# Changing a nanobody against a MIP18 family-like domain-containing protein

The target is a MIP18 family-like domain-containing protein.

Target sequence: MAEEIQLIDALKQVIDPELMVNIVDLGLVYDIAQEEEGVVQVQMTLTSPACPAGPQIISQAKMALEGVEDVNEAKIELVMSPPWSPERMTDDARDQLGIF

Starting nanobody, numbered sequentially along its chain: DVQLVESGGGLVQPGGSLRLSCAASGRTSGILGMGWFRQAPGKAREFVVAINYPGSIDDAVSLEGRFTISRDNAKNTVYLQINSLRPEDTAVYYCASRDLYFRNSVYLPERYDYWGQGTLVTVSS

Modelled complex:
Amino acid sequence: MAEEIQLIDALKQVIDPELMVNIVDLGLVYDIAQEEEGVVQVQMTLTSPACPAGPQIISQAKMALEGVEDVNEAKIELVMSPPWSPERMTDDARDQLGIF
Amino acid sequence: DVQLVESGGGLVQPGGSLRLSCAASGRTSGILGMGWFRQAPGKAREFVVAINYPGSIDDAVSLEGRFTISRDNAKNTVYLQINSLRPEDTAVYYCASRDLYFRNSVYLPERYDYWGQGTLVTVSS
Repeated sequence: MAEEIQLIDALKQVIDPELMVNIVDLGLVYDIAQEEEGVVQVQMTLTSPACPAGPQIISQAKMALEGVEDVNEAKIELVMSPPWSPERMTDDARDQLGIF
Repeated sequence: DVQLVESGGGLVQPGGSLRLSCAASGRTSGILGMGWFRQAPGKAREFVVAINYPGSIDDAVSLEGRFTISRDNAKNTVYLQINSLRPEDTAVYYCASRDLYFRNSVYLPERYDYWGQGTLVTVSS
């Protein structure tokens, strides 16, 4: 099984192209599970239900996780409840966006 | 900084029920999971149940479904309903929260970022 930090570091490579902040620091990643045979499942959301970058973000998260040693397949589940809000961003993300 | 405060512990008879509460305050917007652990005298802290941000529940199979977690998002509070209490359930019950939710490590106390001070449940005849 992959180490938890390797999975988080992989997901941090995925940048929301509208905000230019990684999806972990945006607070988009809700749940991570590793299953048998190197399968990783992720529940995540988008900044809005109509986010035009949604398919790109999902594809990049899948590819980033599948690049981790011991990960054979990543399955990304998009969840809309609870909805994302700006309060979920880390302090680093707020600083990067200039939101105080 | 998150503060967790448990309440609702006390003395109960075998077969009884008890509901514990855990209120979260402070910077709660980063919480992705909350759970309950317990520690009986002379034993290691043991996982009871957790709930992730979307509402999925992971529980300890050995507890036979007698422990139910629920959540009130408006109050930033989780509850632990304990039914059919047995003397071996005597323990200090701790609430914990985590900012990242990995289901494979949900049982590990060291993966939780914040802890309450605990509430004592005593089950005696």

All structures here are computed models, and the binding outcomes are predictions drawn from them, not measurements.

## 1. F102H

With F102H built into CDR3, the nanobody is predicted to be a far looser partner for the target. The binder's Phe102 rests against the target's Glu4, Leu7, Ile8 and Ile32, a largely hydrophobic patch where a helix meets a strand. The mutant cannot be placed reliably on the target, probably because the smaller, more polar histidine suits this patch poorly. The starting sequence remains the working design.

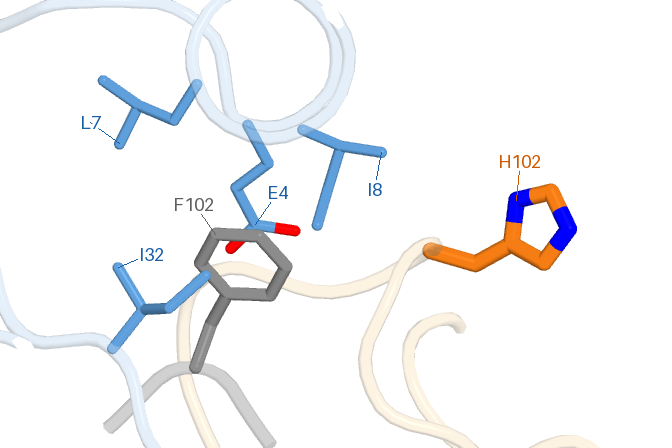
F102H is overlaid on the earlier pose, with the old side chain in gray, the new one in orange, and target residues Glu4, Leu7, Ile8 and Ile32 in blue. Here and below, any dashes link polar atoms that lie close in one sampled model; the text goes by what most predictions agree on, which may be fewer bonds.

## 2. Y53K/N104R

As for Y53K/N104R, this mutant is expected to bind much more loosely. In the working design, Tyr53 of CDR2 lies against the target's Tyr30, Pro82 and Arg88. Asn104 of CDR3 touches the target's Met1 and Gln34 and hydrogen-bonds to the Gln34 backbone. With long, positive side chains at both positions, no dependable binding arrangement emerges. The loss cannot be divided between the changes, and neither is kept.

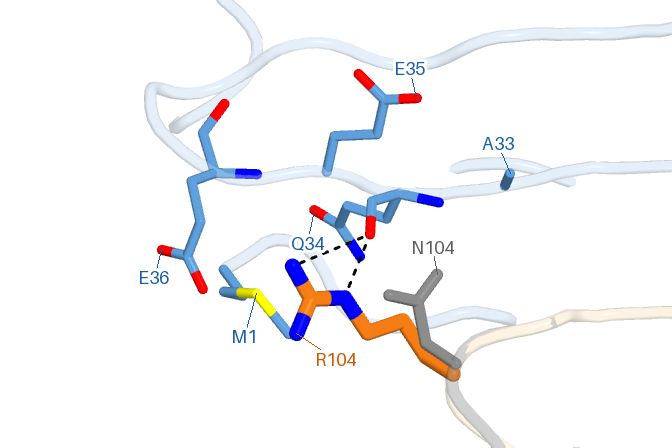
The N104R change is shown with target residues Met1, Ala33, Gln34, Glu35 and Glu36.

## 3. P54T

The predicted consequence of P54T for complex formation is little or no difference. Pro54 in CDR2 touches the target's Tyr30 and Pro82. Threonine keeps the Tyr30 contact, gives up Pro82 and forms a hydrogen bond to the target's Gln43. The new polar interaction may roughly repay the lost packing. The working design keeps proline.

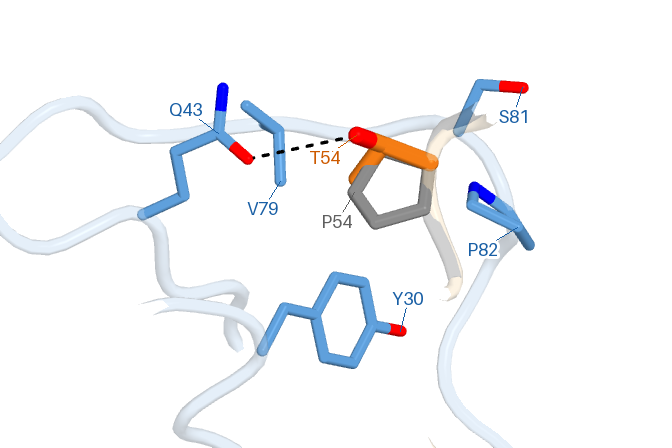
P54T is shown with target residues Tyr30, Gln43, Val79, Ser81 and Pro82.

## 4. Y101R/F102I

The Y101R/F102I pair in CDR3 sharply reduces predicted affinity. Arg101 preserves tyrosine's contact with the target's Asp31 and backbone hydrogen bond with Ile32, adding a salt bridge to Asp31 and a backbone bond with Tyr30. Ile102, however, reaches only the target's Glu4, leaving Leu7, Ile8 and Ile32. Among other shifts, CDR2 loses the Asn52 hydrogen bond to target Asp31 and the Tyr53 contact with target Tyr30. Lost hydrophobic packing is a plausible cause, though this mutant does not isolate it. Both changes are dropped.

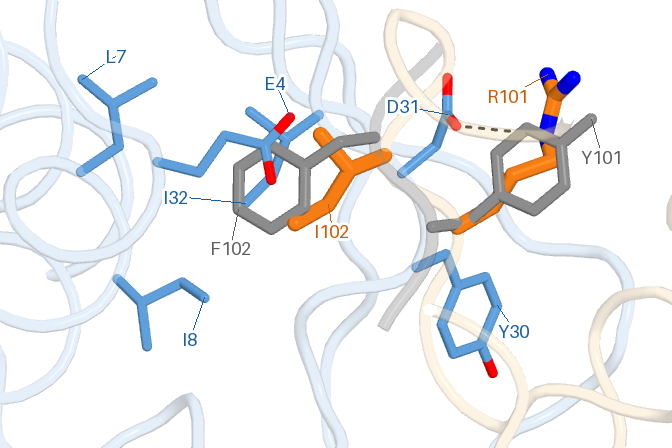
Y101R/F102I is shown with target residues Glu4, Leu7, Ile8, Tyr30, Asp31 and Ile32.

## 5. R98Y/Y101M

If R98Y/Y101M is introduced into CDR3, the target is predicted to find the binder a tighter partner. Arg98 only grazes the target's Glu4, and Tyr98 makes no lasting contact. Met101 still lies against the target's Asp31 and pairs its backbone with Ile32, but now also pairs with Tyr30. In CDR1, Ser29 trades its earlier contacts with the target's Glu87 and Arg88 for new hydrogen bonds to Ser85 and Glu87.

Fuller backbone pairing along the target strand may explain the gain, although neither change can take the credit alone. This mutant becomes the working design.

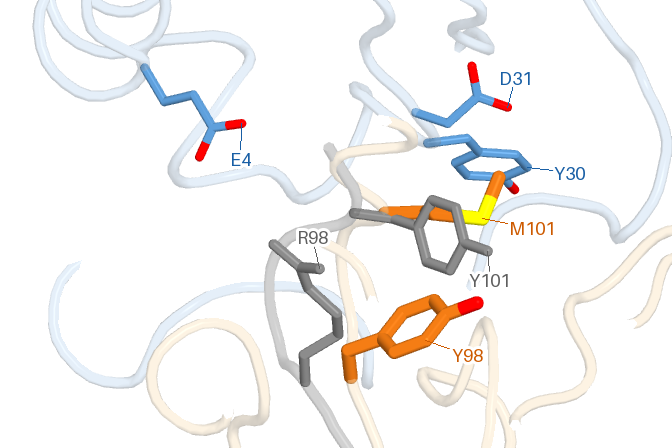
R98Y/Y101M is shown with target residues Glu4, Tyr30 and Asp31.

## 6. L32Q

For L32Q in CDR1, the prediction is much looser binding. The binder's Leu32 nestles among the target's Tyr30, Pro82 and Arg88, whereas glutamine touches only Tyr30. The binder's Ser29 also loses its backbone hydrogen bond to target Glu87. An aromatic ring, a proline and the hydrocarbon stem of an arginine offer nonpolar surface, which likely suits leucine better than an amide. Leucine stays.

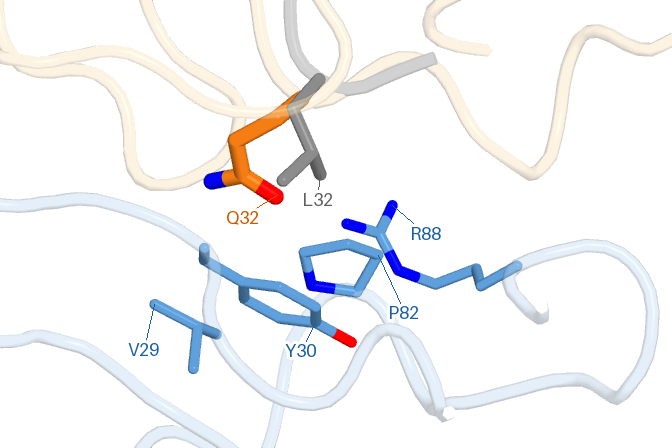
L32Q is shown with target residues Val29, Tyr30, Pro82 and Arg88.

## 7. R27L

R27L brings a large loss in predicted complex formation. Arg27 of CDR1 leans on the target's Glu87 and forms a salt bridge with Asp91, despite the nearby positive charge of target Arg94. Leucine holds no stable contact here. The binder's Ser29 loses its backbone bond to Glu87, while its Asn52 gains a hydrogen bond to target Asp31. Arginine's reach and charge appear to matter beside these acidic helical residues, and the working design retains it.

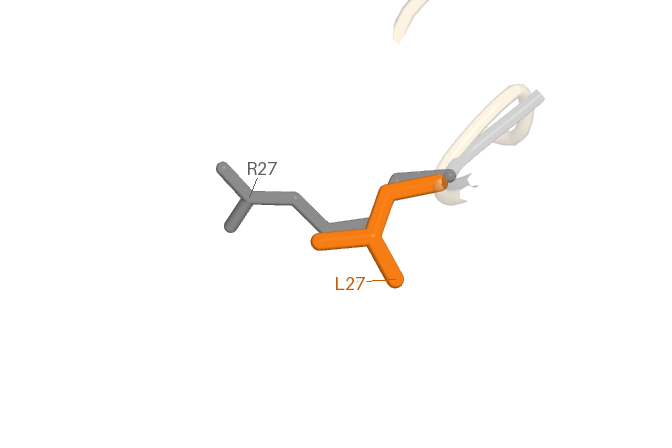
R27L is shown with the old binder laid onto the new pose and no target residue near enough to draw.

## 8. M101Y/F102L

The M101Y/F102L pair greatly lowers computed affinity. Returning to tyrosine at binder position 101 removes the backbone bond with the target's Tyr30. Leu102 still touches the target's Glu4 and Ile32 but misses Ile8, and the binder's Ser29 loses its backbone bond to target Glu87. Either change could be responsible, though the contacts suggest that leucine covers the hydrophobic patch less fully than a phenyl ring. Neither is carried forward.

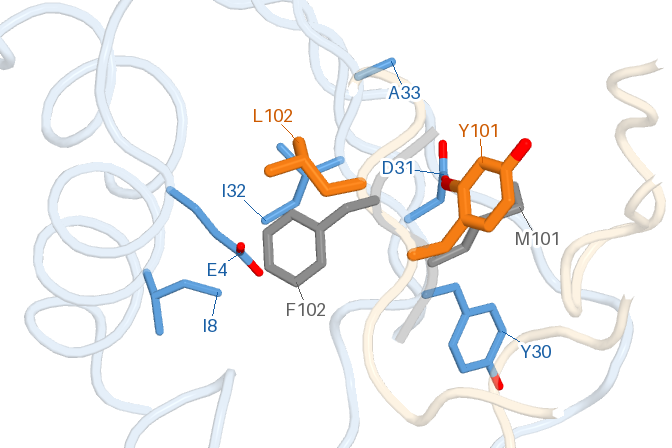
M101Y/F102L is shown with target residues Glu4, Ile8, Tyr30, Asp31, Ile32 and Ala33.

## 9. Y53K

If Y53K is made on its own, the binder is expected to become a far looser partner. In the current working design, Tyr53 sits against the target's Tyr30 and Pro82 and hydrogen-bonds to Asp31 and Gln43. Lysine retains only the Pro82 contact and forms no salt bridge with Asp31. Tyrosine's flat ring and hydroxyl seem to supply what a flexible, charged chain cannot. This change may therefore have contributed to the second mutant's result, and it is set aside.

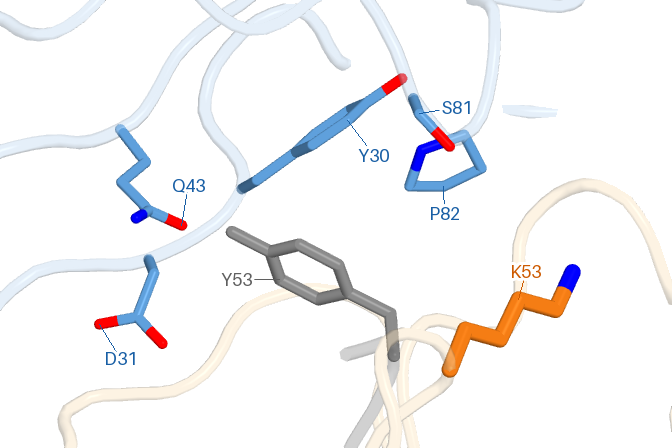
Y53K is shown with target residues Tyr30, Asp31, Gln43, Ser81 and Pro82.

## 10. G26D

In the case of G26D, modeled binding is much weaker. Neither glycine nor aspartate at this CDR1 position keeps hold of the target, but the neighboring Arg27 loses its contact with target Glu87 and its salt bridge to Asp91. Glycine may permit a backbone shape that presents the arginine, or the added negative charge may be unwelcome near the acidic helix. Gly26 is retained.

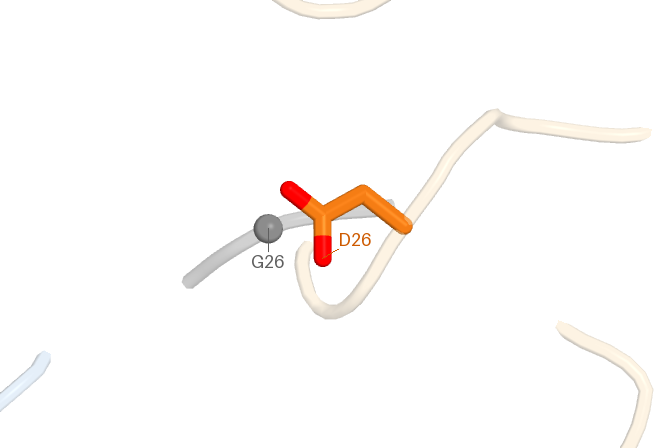
G26D is shown with no target residue close enough to draw.

## 11. M101K

The computed effect of M101K on complex formation is a gain. Like methionine, Lys101 in CDR3 rests against the target's Asp31 and makes backbone hydrogen bonds with Tyr30 and Ile32. These unchanged contacts do not explain the improvement. A positive charge near Asp31 could help, although no salt bridge appears. The working design now carries Lys101 together with Tyr98.

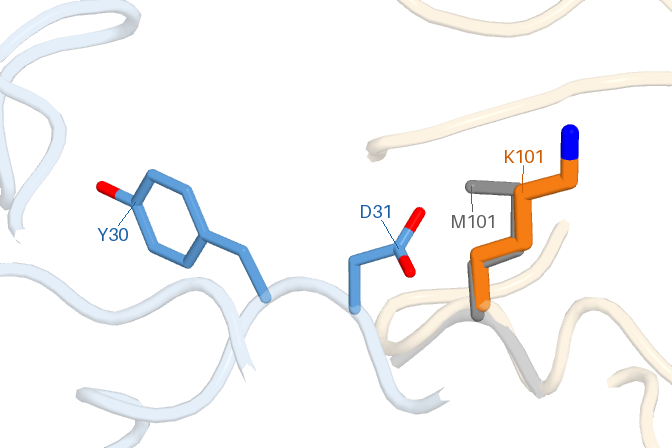
M101K is shown with target residues Tyr30 and Asp31.

## 12. N104T

The N104T change reduces predicted affinity, though less severely than the earlier losses. Asn104 in CDR3 contacts the target's Met1 and Gln34 and hydrogen-bonds to the Gln34 backbone. Threonine merely brushes Met1, Glu4 and Gln34, and the hydrogen bond disappears. Its shorter, branched side chain probably cannot put a polar group where asparagine does. The working design keeps Asn104.

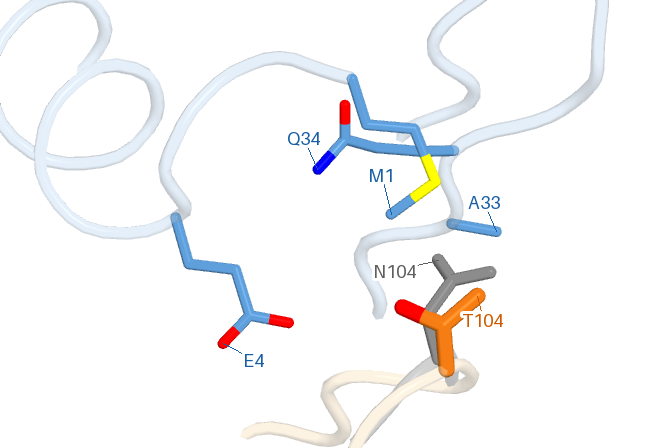
N104T is shown with target residues Met1, Glu4, Ala33 and Gln34.

## 13. R27L/Y53Q

With R27L/Y53Q in place, the nanobody is predicted to be a much weaker partner. In the working design, Arg27 touches the target's Glu87 and Arg94 and pairs with Asp91. The binder's Tyr53 now lies against target Ser81 and Pro82, with a hydrogen bond to Ser81. The mutant's placement is too uncertain to read new contacts from it. The loss agrees with the earlier result for R27L, so it says little about glutamine itself. Both changes are discarded.

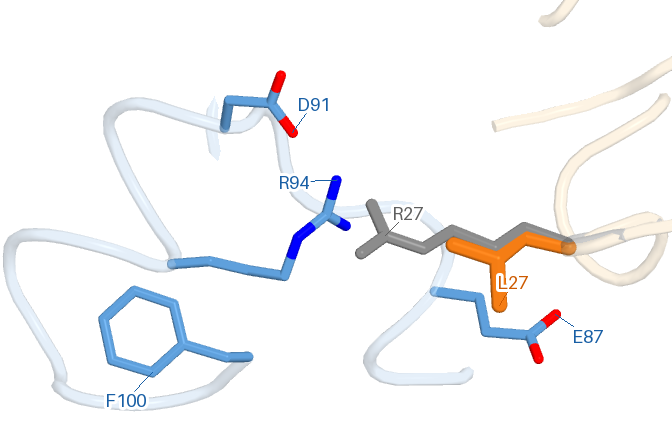
The R27L change is overlaid on the earlier pose beside target residues Glu87, Asp91, Arg94 and Phe100.

## 14. K101H

As for K101H, the mutant is expected to bind about as well as the working design. Histidine preserves the backbone bonds with the target's Tyr30 and Ile32 and the contact with Asp31, to which it adds a hydrogen bond. Meanwhile, the binder's Asn104 loses touch with target Met1. Position 101 appears to accept quite different side chains, perhaps because its backbone does much of the work. Lysine stays.

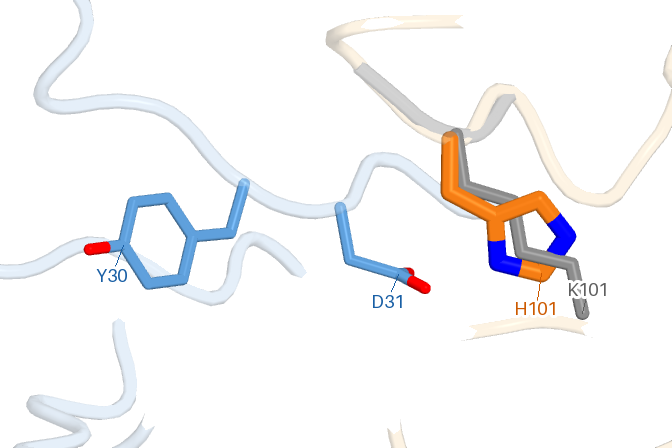
K101H is shown with target residues Tyr30 and Asp31.

## 15. L100F

For complex formation, L100F means a large predicted loss. Leu100 of CDR3 fits against the target's Val29, Tyr30, Asp31 and Ile32, while phenylalanine in its place makes no persistent contact. Both are hydrophobic, so shape is the likelier issue: the larger, rigid ring may not fit where leucine does. The change is not adopted.

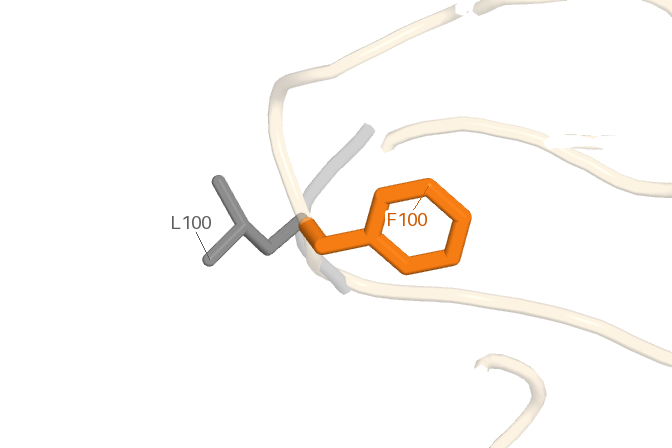
L100F is shown with the old binder laid onto the new pose and no target residue within drawing distance.

## 16. F102N

The F102N change strongly reduces modeled affinity. The binder's Phe102 covers the target's Glu4, Ile8 and Ile32, and with asparagine there the model finds no trustworthy arrangement of the complex. As with histidine, a smaller polar side chain seems a poor match for this nonpolar surface. Phe102 remains.

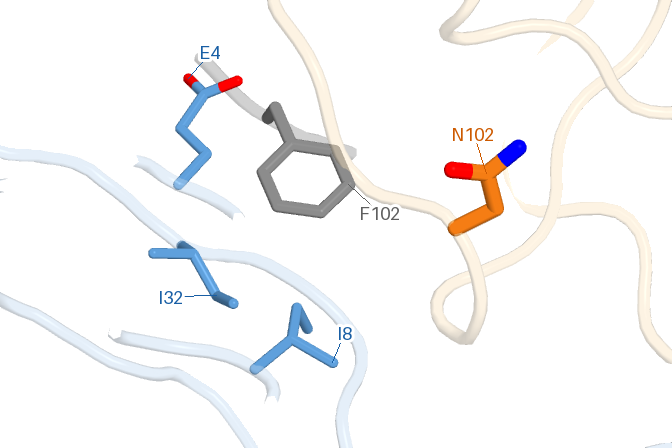
F102N is overlaid on the earlier pose beside target residues Glu4, Ile8 and Ile32.

## The final design and what the target favors

The best design overall is mutant 11, which differs from the start by R98Y/Y101K and is predicted to bind far better than the starting nanobody.

Final sequence: DVQLVESGGGLVQPGGSLRLSCAASGRTSGILGMGWFRQAPGKAREFVVAINYPGSIDDAVSLEGRFTISRDNAKNTVYLQINSLRPEDTAVYYCASYDLKFRNSVYLPERYDYWGQGTLVTVSS

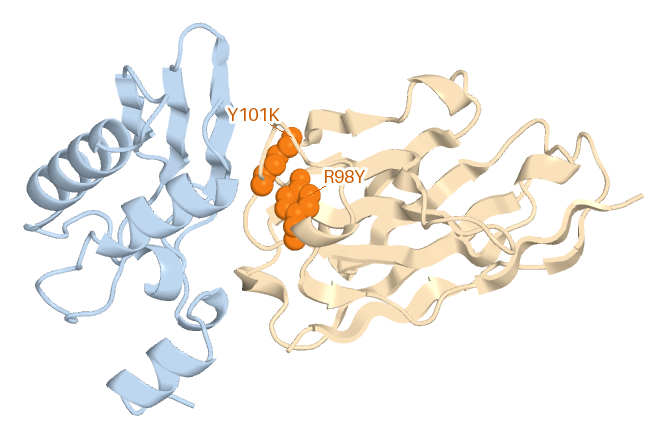
The final complex has the target in pale blue, the binder in pale orange, and the changed side chains Tyr98 and Lys101 as orange spheres.

The predictions favor a CDR3 that runs along the target's strand from Tyr30 to Gln34. The binder's residues 101 and 103 pair with it through their backbones, and Arg103 forms a salt bridge with target Asp31. Lysine or histidine does best at position 101, while the contribution of Tyr98 is never isolated. On either side of residue 101, the favored side chains are hydrophobic but distinct in shape: leucine at 100 and phenylalanine at 102. Further along the binder, Asn104 reaches the backbone of target Gln34, and Ser105 and Arg111 engage target Glu4, though these last two positions and Arg103 are untested.

Outside CDR3, the models prefer the binder's nonpolar Leu32 and aromatic Tyr53 near target Pro82, and a positive Arg27, preceded by glycine, facing target Asp91. They disfavor polar replacements at binder positions 32 and 102, lysine at 53, a bulkier ring at 100, threonine at 104, leucine at 27 and aspartate at 26. An added hydrogen bond or salt bridge does not guarantee better predicted binding, especially when existing packing is lost along with it.